Q: The target is a secretion system C-terminal sorting domain-containing protein from Ignavibacteriota.

Target sequence: MISVNSFALFQNYPNPFNPTTTIRFALPVESRVKINIYNSLGQLVETLADKDMKSGYHEISFNASRLASGVYFYKLNSGNFVETRKMLLMK

Starting antibody Fv, numbered sequentially along each chain: VH: EVQLVESGGGVVQPGGSLRLSCVASGFTISNYIMNWVRQAPGKGLEWVAFVIVRINKKYYAESVRGRFTISRDDSKNTVFLQMDSLRPEDTAIYYCAKDGWDLYSGYVIEAFDHWGQGTLVTVSS VL: QSALTQPASVSGSPGQSITISCTGTSSDVGFHVGVSWYRQHPGEAPKAIIFDGNKRPSGISNRFSGSKFGNTASLTISGLQAEDEADYYCAADGALSYALFGGGTKVTVL

Structure prediction before any mutation:
């Protein structure tokens, strides 16, 4: 793995998606990672990760087959790094 | 060259109906989320409704739910707001606004990056 | 409905810097990377001046800058000029709506 210099949360791909998308992020050091999915009303609909992860680039698949089409948010918390991005489910 | 032109405002009695139109040029509405935002005289901005045009998914502010219907006509590049059961508190300038999120390319701007000039709706008893 | 909290008015002299606060919660301002800011001159439609917390649309002076700490975003106008006299609104996605606006701040140039 090529070393990573900073935290990053990337835009999901594909976006729009149906019903599966990939969320990618980068950790410069071994870190506790929490990734939550929220709907457009701000309600938590899924926690994709809540665990320690090694440094490097990571991918997590999100399957939204049970969810309605619409705007969703994914939020990464890792120490002081907090970032949120939006994605569009288009069934 | 992006433009949004609202029309259809006017004076109506309480309980009446109006239909607003927003004609877009310089972009294709089906690639975006289109919004209505209103401003009562001397007051601030209040979001009213949006439609995710490509999937026809609609959302409404609680204050208008059940009375207003947002819609679109892709062939005319036009968004509509059907307003029924109008009340005096619905009196406002109604703006059409484009979200900056380009759903075709996936490029995201978190803002209303283009606004029309607005159309005045007056509901007077 | 809870609007985002902005001061009702802020004033400054030409050439000074002023800051407008926009306070929300962890569900809106604190949830997003940043808020958007809109300037509205009397009789005109709002115009986006800051998006994604700190970015400016083409044609907006670099005298306008945005920042955020916790649940509070700030718009700073440096080198205050007469044309900056206007109403300013912040906006963020809210728990109950796609966009949650602040109540607006009237900027007066003395």

A: All structures and outcomes here come from computational prediction, not from laboratory measurement.

Q: What does tyrosine in place of LC Ser97, in CDR-L3, do?

A: Predicted binding is essentially unchanged. Serine only grazes Ser40 in a target loop, while the larger tyrosine rests against it, to no clear benefit. The starting design remains the incumbent.

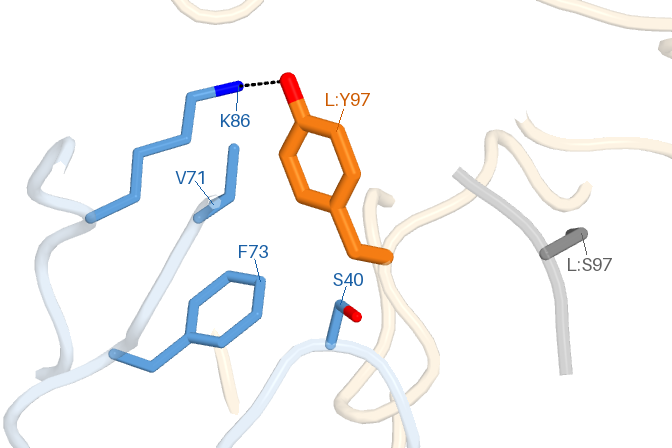
Tyrosine in place of LC Ser97 near target Ser40, Val71, Phe73 and Lys86, with the old side chain gray, the new one orange and target residues blue. Dashes in these pictures mark polar contacts in a single prediction; the discussion ignores those that don't recur across predictions.

Q: What about tryptophan in place of HC Tyr59 in CDR-H2, with tyrosine in place of HC Leu103 and threonine in place of HC Gly106 in CDR-H3?

A: The modelled interaction gets weaker, so the incumbent stays. Leu103 originally packs against target Leu88, while Tyr59 and Gly106 skim target Ser40 and Asn15, respectively. All three replacements add bulk and may crowd the interface, but the variant cannot be placed reliably, leaving the cause uncertain.

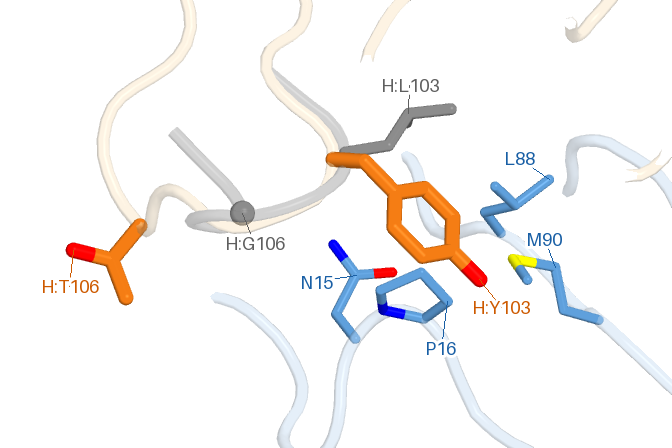
Tyrosine in place of HC Leu103 and threonine in place of HC Gly106, near target Asn15, Pro16, Leu88 and Met90.

Q: And aspartate in place of LC Gly34, in CDR-L1?

A: This mutation is predicted to strengthen binding and is carried forward. Glycine has no consistent partner, whereas aspartate forms a salt bridge with Arg85 on a target strand, and that charge pairing probably drives the gain.

The binder also shifts. HC Tyr59 now packs against target Val71 and hydrogen-bonds to its backbone, while HC Trp101 leaves target Val71, Lys86 and Met87 and meets Pro16.

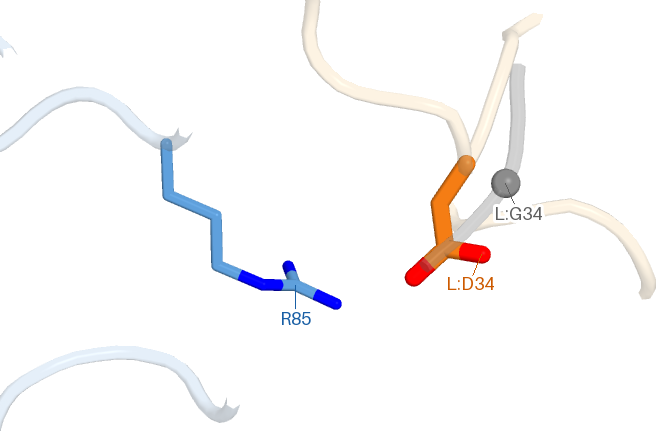
Aspartate in place of LC Gly34, beside target Arg85.

Q: How does methionine in place of LC Ala95, in CDR-L3, fare?

A: The variant is expected to be a stronger binder and becomes the incumbent. Alanine hardly reaches target Ser40 and Phe73, but methionine lies against target Tyr38 and Phe73. Its long, flexible, nonpolar side chain seems well suited to these aromatic strand residues.

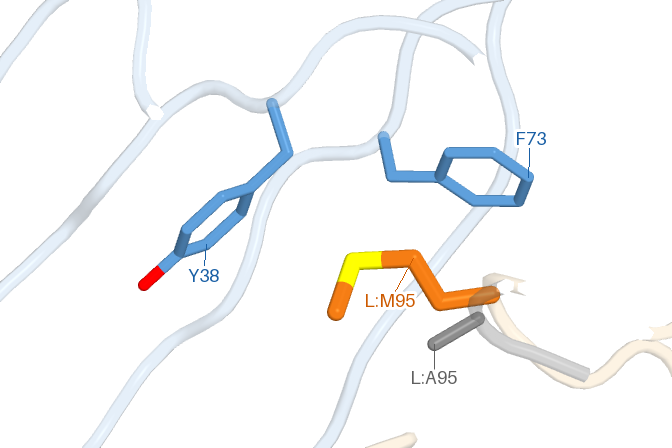
Methionine in place of LC Ala95, with target Tyr38 and Phe73.

Q: What happens with asparagine in place of LC Val33, in CDR-L1?

A: Predicted binding weakens, and valine is kept. Valine only brushes target Glu83, while asparagine hydrogen-bonds to the backbone of target Thr84. However, the binder moves: HC Tyr59 loses its packing and hydrogen bond with target Val71, and HC Lys57 leaves target Gly70. These losses appear to outweigh the new bond and the restored contacts of HC Trp101 with target Lys86 and Met87, and of LC Phe31 with target Phe73.

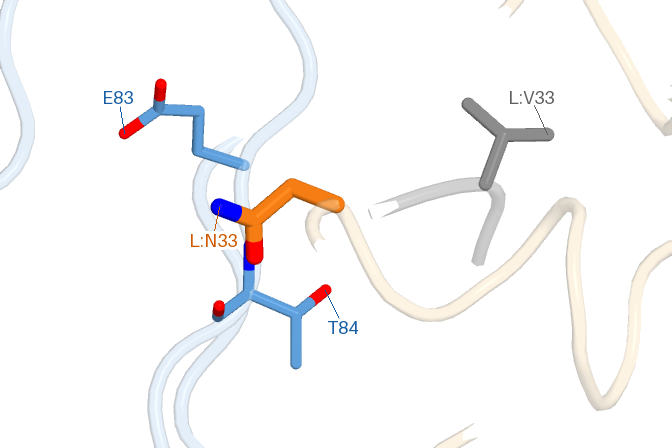
Asparagine in place of LC Val33, near target Glu83 and Thr84.

Q: Suppose CDR-H2 takes asparagine in place of HC Phe50, phenylalanine in place of HC Ile55 and histidine in place of HC Tyr59?

A: The modelled interaction gets much weaker, and none is adopted. In the incumbent, Phe50 grazes target Val71, Ile55 packs against target Met90, and Tyr59 engages target Ser40 and Val71. Histidine may be too short for tyrosine's backbone hydrogen bond, but no dependable arrangement emerges for the variant, so no single mutation can be blamed.

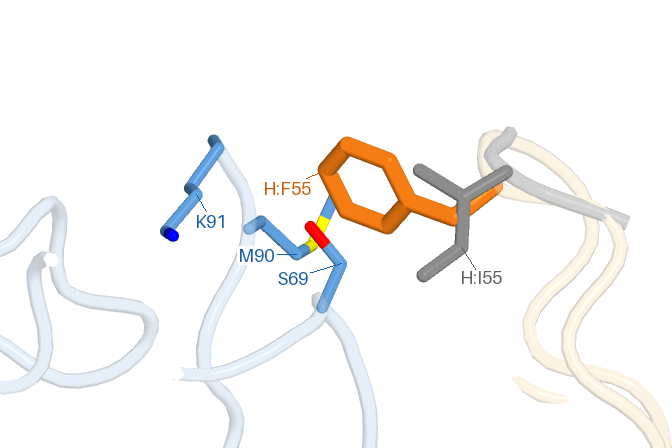
Phenylalanine in place of HC Ile55, near target Ser69, Met90 and Lys91.

Q: What about glutamine in place of HC Val108 in CDR-H3, with threonine in place of LC His32 in CDR-L1?

A: Together they are predicted to strengthen binding, and both join the incumbent. Valine skims target Asn15, and glutamine only lightly touches it and target Gln11. Histidine rests on target Glu83, whereas threonine packs against target Phe73, Arg85 and Lys86.

Next door, LC Val33 gains packing with target Glu83 and Arg85 and a backbone-to-backbone hydrogen bond with Thr84. The smaller threonine may let CDR-L1 settle along this strand, though neither mutation is tested alone.

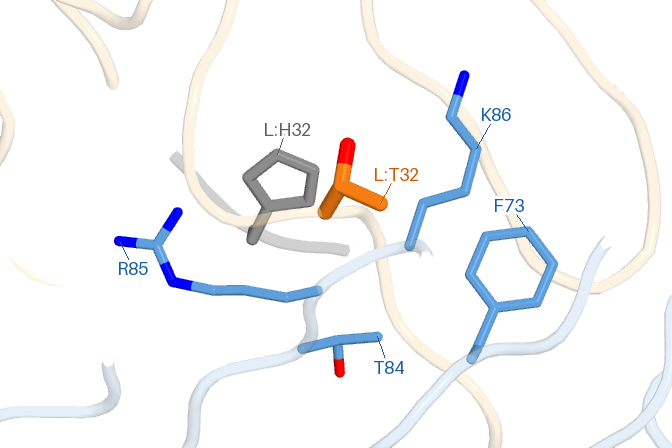
Threonine in place of LC His32, with target Phe73, Thr84, Arg85 and Lys86.

Q: How about lysine in place of HC Arg54 in CDR-H2, histidine in place of HC Trp101 in CDR-H3 and tryptophan in place of LC Asp93 in CDR-L3?

A: A stronger binder is expected, so all three are carried forward. Lysine keeps arginine's contact with target Met90. Histidine gives up Trp101's packing against target Pro16 and Leu88, but stays against Asn15 and hydrogen-bonds to its backbone. Trp93 still packs against target Lys86, without aspartate's salt bridge to it or contact with target Phe73. The new hydrogen bond may help, but these exchanges do not clearly explain the gain.

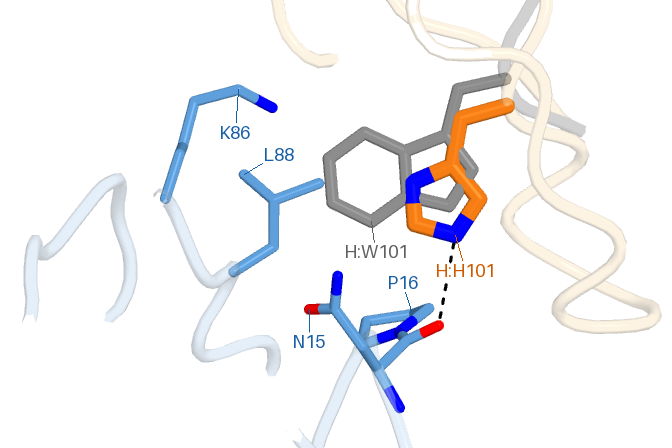
Histidine in place of HC Trp101, near target Asn15, Pro16, Lys86 and Leu88.

Q: What follows from glutamine in place of HC Gly106 in CDR-H3, glutamine in place of LC Phe31 in CDR-L1 and serine in place of LC Asn54 in CDR-L2?

A: The combination is predicted to weaken binding and is dropped. Where glycine grazes target Asn15, Gln106 packs against target Tyr13, Pro14 and Asn15 and hydrogen-bonds to the Asn15 backbone. LC position 31 skims target Thr84 either way, and LC position 54 has no lasting contact. Meanwhile, LC Thr32 comes away from target Phe73, Arg85 and Lys86, which may cost more than Gln106 adds.

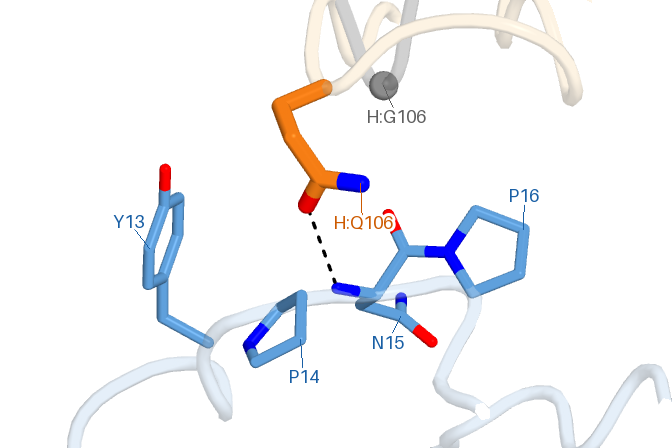
Glutamine in place of HC Gly106, with target Tyr13, Pro14, Asn15 and Pro16.

Q: And phenylalanine in place of HC Tyr59, leucine in place of LC Phe31 and, in CDR-L3, proline in place of LC Leu96?

A: The modelled interaction gets weaker, leaving the incumbent unchanged. Lacking tyrosine's hydroxyl, Phe59 loses the hydrogen bond to target Val71 and merely brushes target Ser40 and Gly70. Proline gives up leucine's packing against target Leu41 and just grazes Ser40. Leu31, like phenylalanine, hardly touches target Thr84.

LC Met95 gains target Gly42, but HC Phe50 leaves target Val71, LC Thr32 leaves target Lys86, and the salt bridge between LC Lys68 and target Glu83 breaks. Any of these losses could contribute.

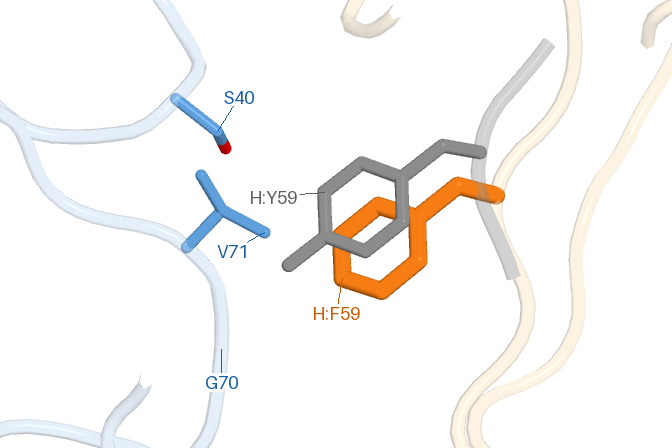
Phenylalanine in place of HC Tyr59, near target Ser40, Gly70 and Val71.

Q: What does asparagine in place of LC Val33 do in the current incumbent?

A: It is again predicted to weaken binding, so valine stays. Asparagine keeps the contact with target Arg85 but loses valine's packing against target Glu83 and its backbone hydrogen bond with Thr84. LC Thr32 also leaves target Lys86. Both results suggest that branched, nonpolar valine supports this loop's fit better than a polar amide.

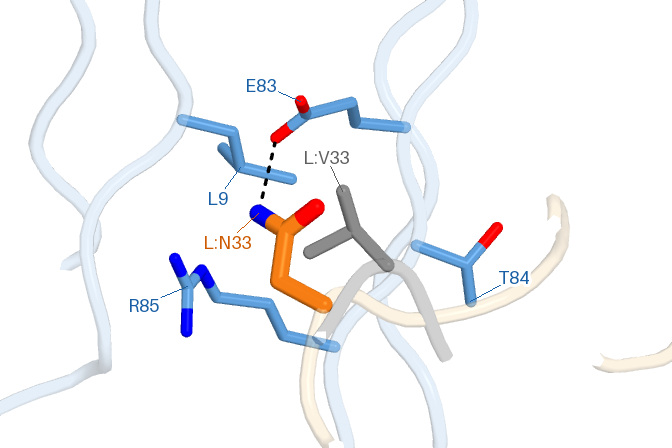
Asparagine in place of LC Val33, near target Leu9, Glu83, Thr84 and Arg85.

Q: What about valine in place of LC Gly94, in CDR-L3?

A: This variant is expected to be a weaker binder and is set aside. Both residues only skim target Phe73, so the effect looks indirect. LC Phe31 gains target Phe73 and Thr84, and LC Met95 gains target Gly42. However, HC Phe50 loses target Val71, HC Tyr59 loses its packing against target Ser40, and LC Thr32 loses target Arg85.

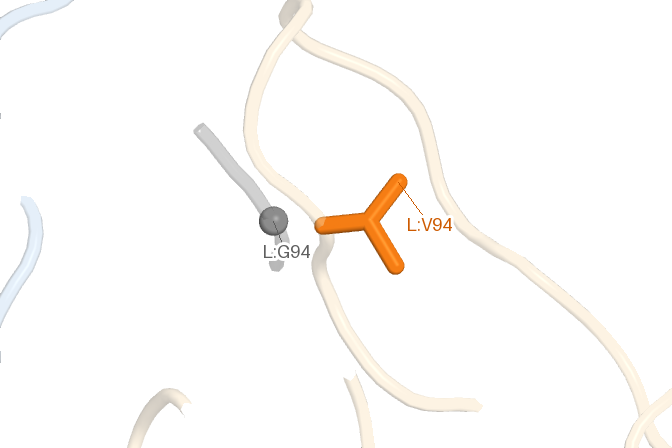
Valine in place of LC Gly94, with no target residue close enough to be drawn.

Q: And proline in place of LC Gly94?

A: Predicted binding gets far weaker, and glycine remains. Proline also just grazes target Phe73, and LC Phe31 and Met95 gain the same contacts as with valine. HC Phe50 again leaves target Val71, while LC Thr32 loses target Arg85 and Lys86. The loop may need glycine's small size or backbone freedom, which valine restricts and proline restricts further.

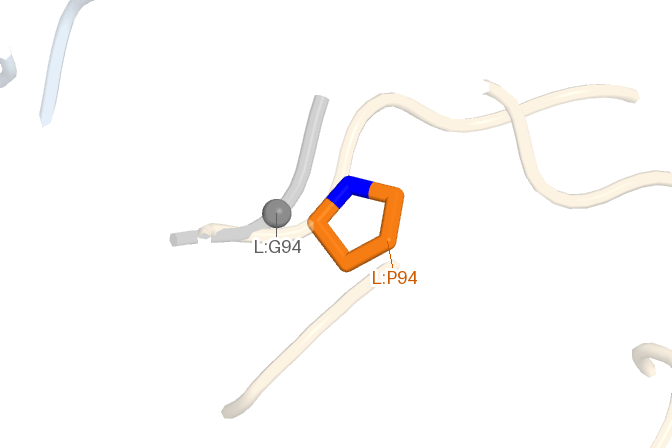
Proline in place of LC Gly94, with no target residue near enough to be shown.

Q: How does the design fare with arginine in place of HC Leu103, serine in place of LC Asp28 in CDR-L1 and histidine in place of LC Tyr98 in CDR-L3?

A: The modelled interaction gets much weaker, and the incumbent stands. Before the mutations, Leu103 sits against target Pro16, Leu88 and Met90, Asp28 brushes target Lys75, and Tyr98 rests on target Ser40. Charged arginine plausibly suits leucine's nonpolar patch poorly, but the variant's placement is too uncertain to show its contacts, and the other mutations may matter too.

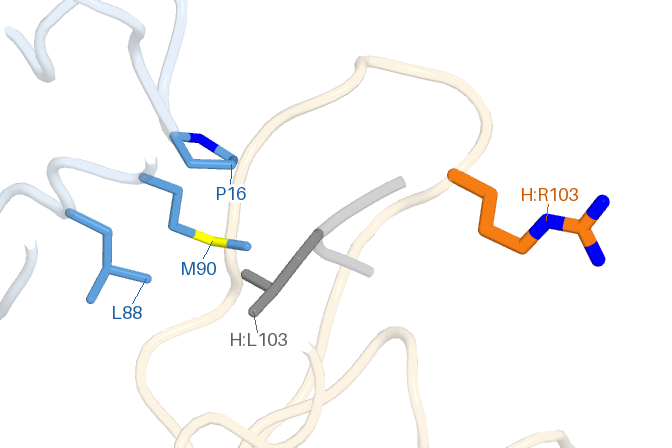
Arginine in place of HC Leu103, near target Pro16, Leu88 and Met90.

Q: What about glutamine in place of HC Gly106 and glutamine in place of LC Phe31, keeping LC Asn54?

A: The pair is predicted to weaken binding greatly and is not kept. Gln106 again reaches target Tyr13, Pro14 and the Asn15 backbone. Gln31 goes beyond phenylalanine's light touch, packing against target Val82 and forming a backbone hydrogen bond with Thr84. Yet LC Thr32 again loses target Phe73, Arg85 and Lys86, a likely cost. The contacts do not explain why the drop is milder when LC Ser54 is included.

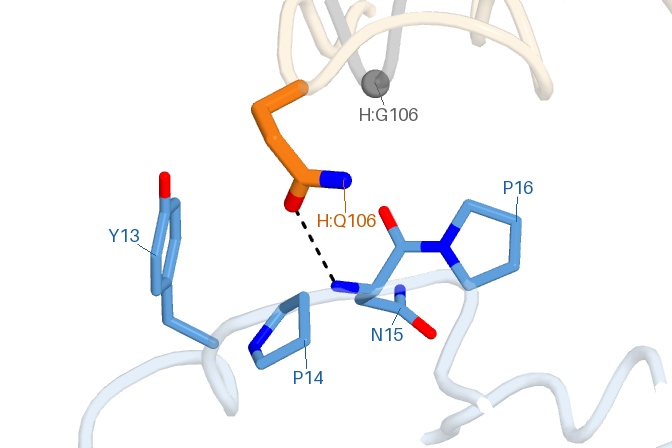
Glutamine in place of HC Gly106, beside target Tyr13, Pro14, Asn15 and Pro16.

Q: Which design is best overall?

A: The one carrying HC Lys54, His101 and Gln108 with LC Thr32, Asp34, Trp93 and Met95. It is expected to be a far stronger binder than the start, and its interface is modelled with confidence.

Its sequence: VH: EVQLVESGGGVVQPGGSLRLSCVASGFTISNYIMNWVRQAPGKGLEWVAFVIVKINKKYYAESVRGRFTISRDDSKNTVFLQMDSLRPEDTAIYYCAKDGHDLYSGYQIEAFDHWGQGTLVTVSS VL: QSALTQPASVSGSPGQSITISCTGTSSDVGFTVDVSWYRQHPGEAPKAIIFDGNKRPSGISNRFSGSKFGNTASLTISGLQAEDEADYYCAAWGMLSYALFGGGTKVTVL

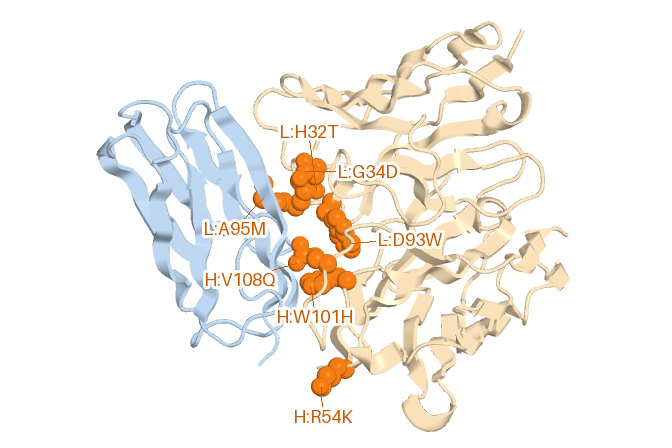
The final complex, with the target pale blue, the binder pale orange and side chains that differ from the start as orange spheres.

Q: What does this target want from a binder?

A: Along the target strand from Glu83 to Lys86, the predictions favor complementary charges: LC Asp34 for target Arg85, LC Lys68 for target Glu83 and HC Glu110 for target Lys86. Compact LC Thr32 and Val33 lie along that strand, and LC Trp93 rests against target Lys86.

They also favor nonpolar side chains, with LC Met95 on target Tyr38 and Phe73, LC Leu96 on target Leu41, and HC Ile33, Ile52, Ile55 and Leu103 around target Leu88 and Met90. HC Tyr59 and His101 supply hydrogen bonds to the target backbone at Val71 and Asn15, respectively. Only LC Asp34 and Met95 show predicted gains as single mutations.

The predictions argue against asparagine at LC position 33, valine or proline at LC position 94, and paired glutamines at HC position 106 and LC position 31. Replacing HC Tyr59 or Leu103 also looks risky, though that evidence comes only from combined mutations. Above all, they disfavor new contacts that come at the expense of those held by LC Thr32 or HC Tyr59.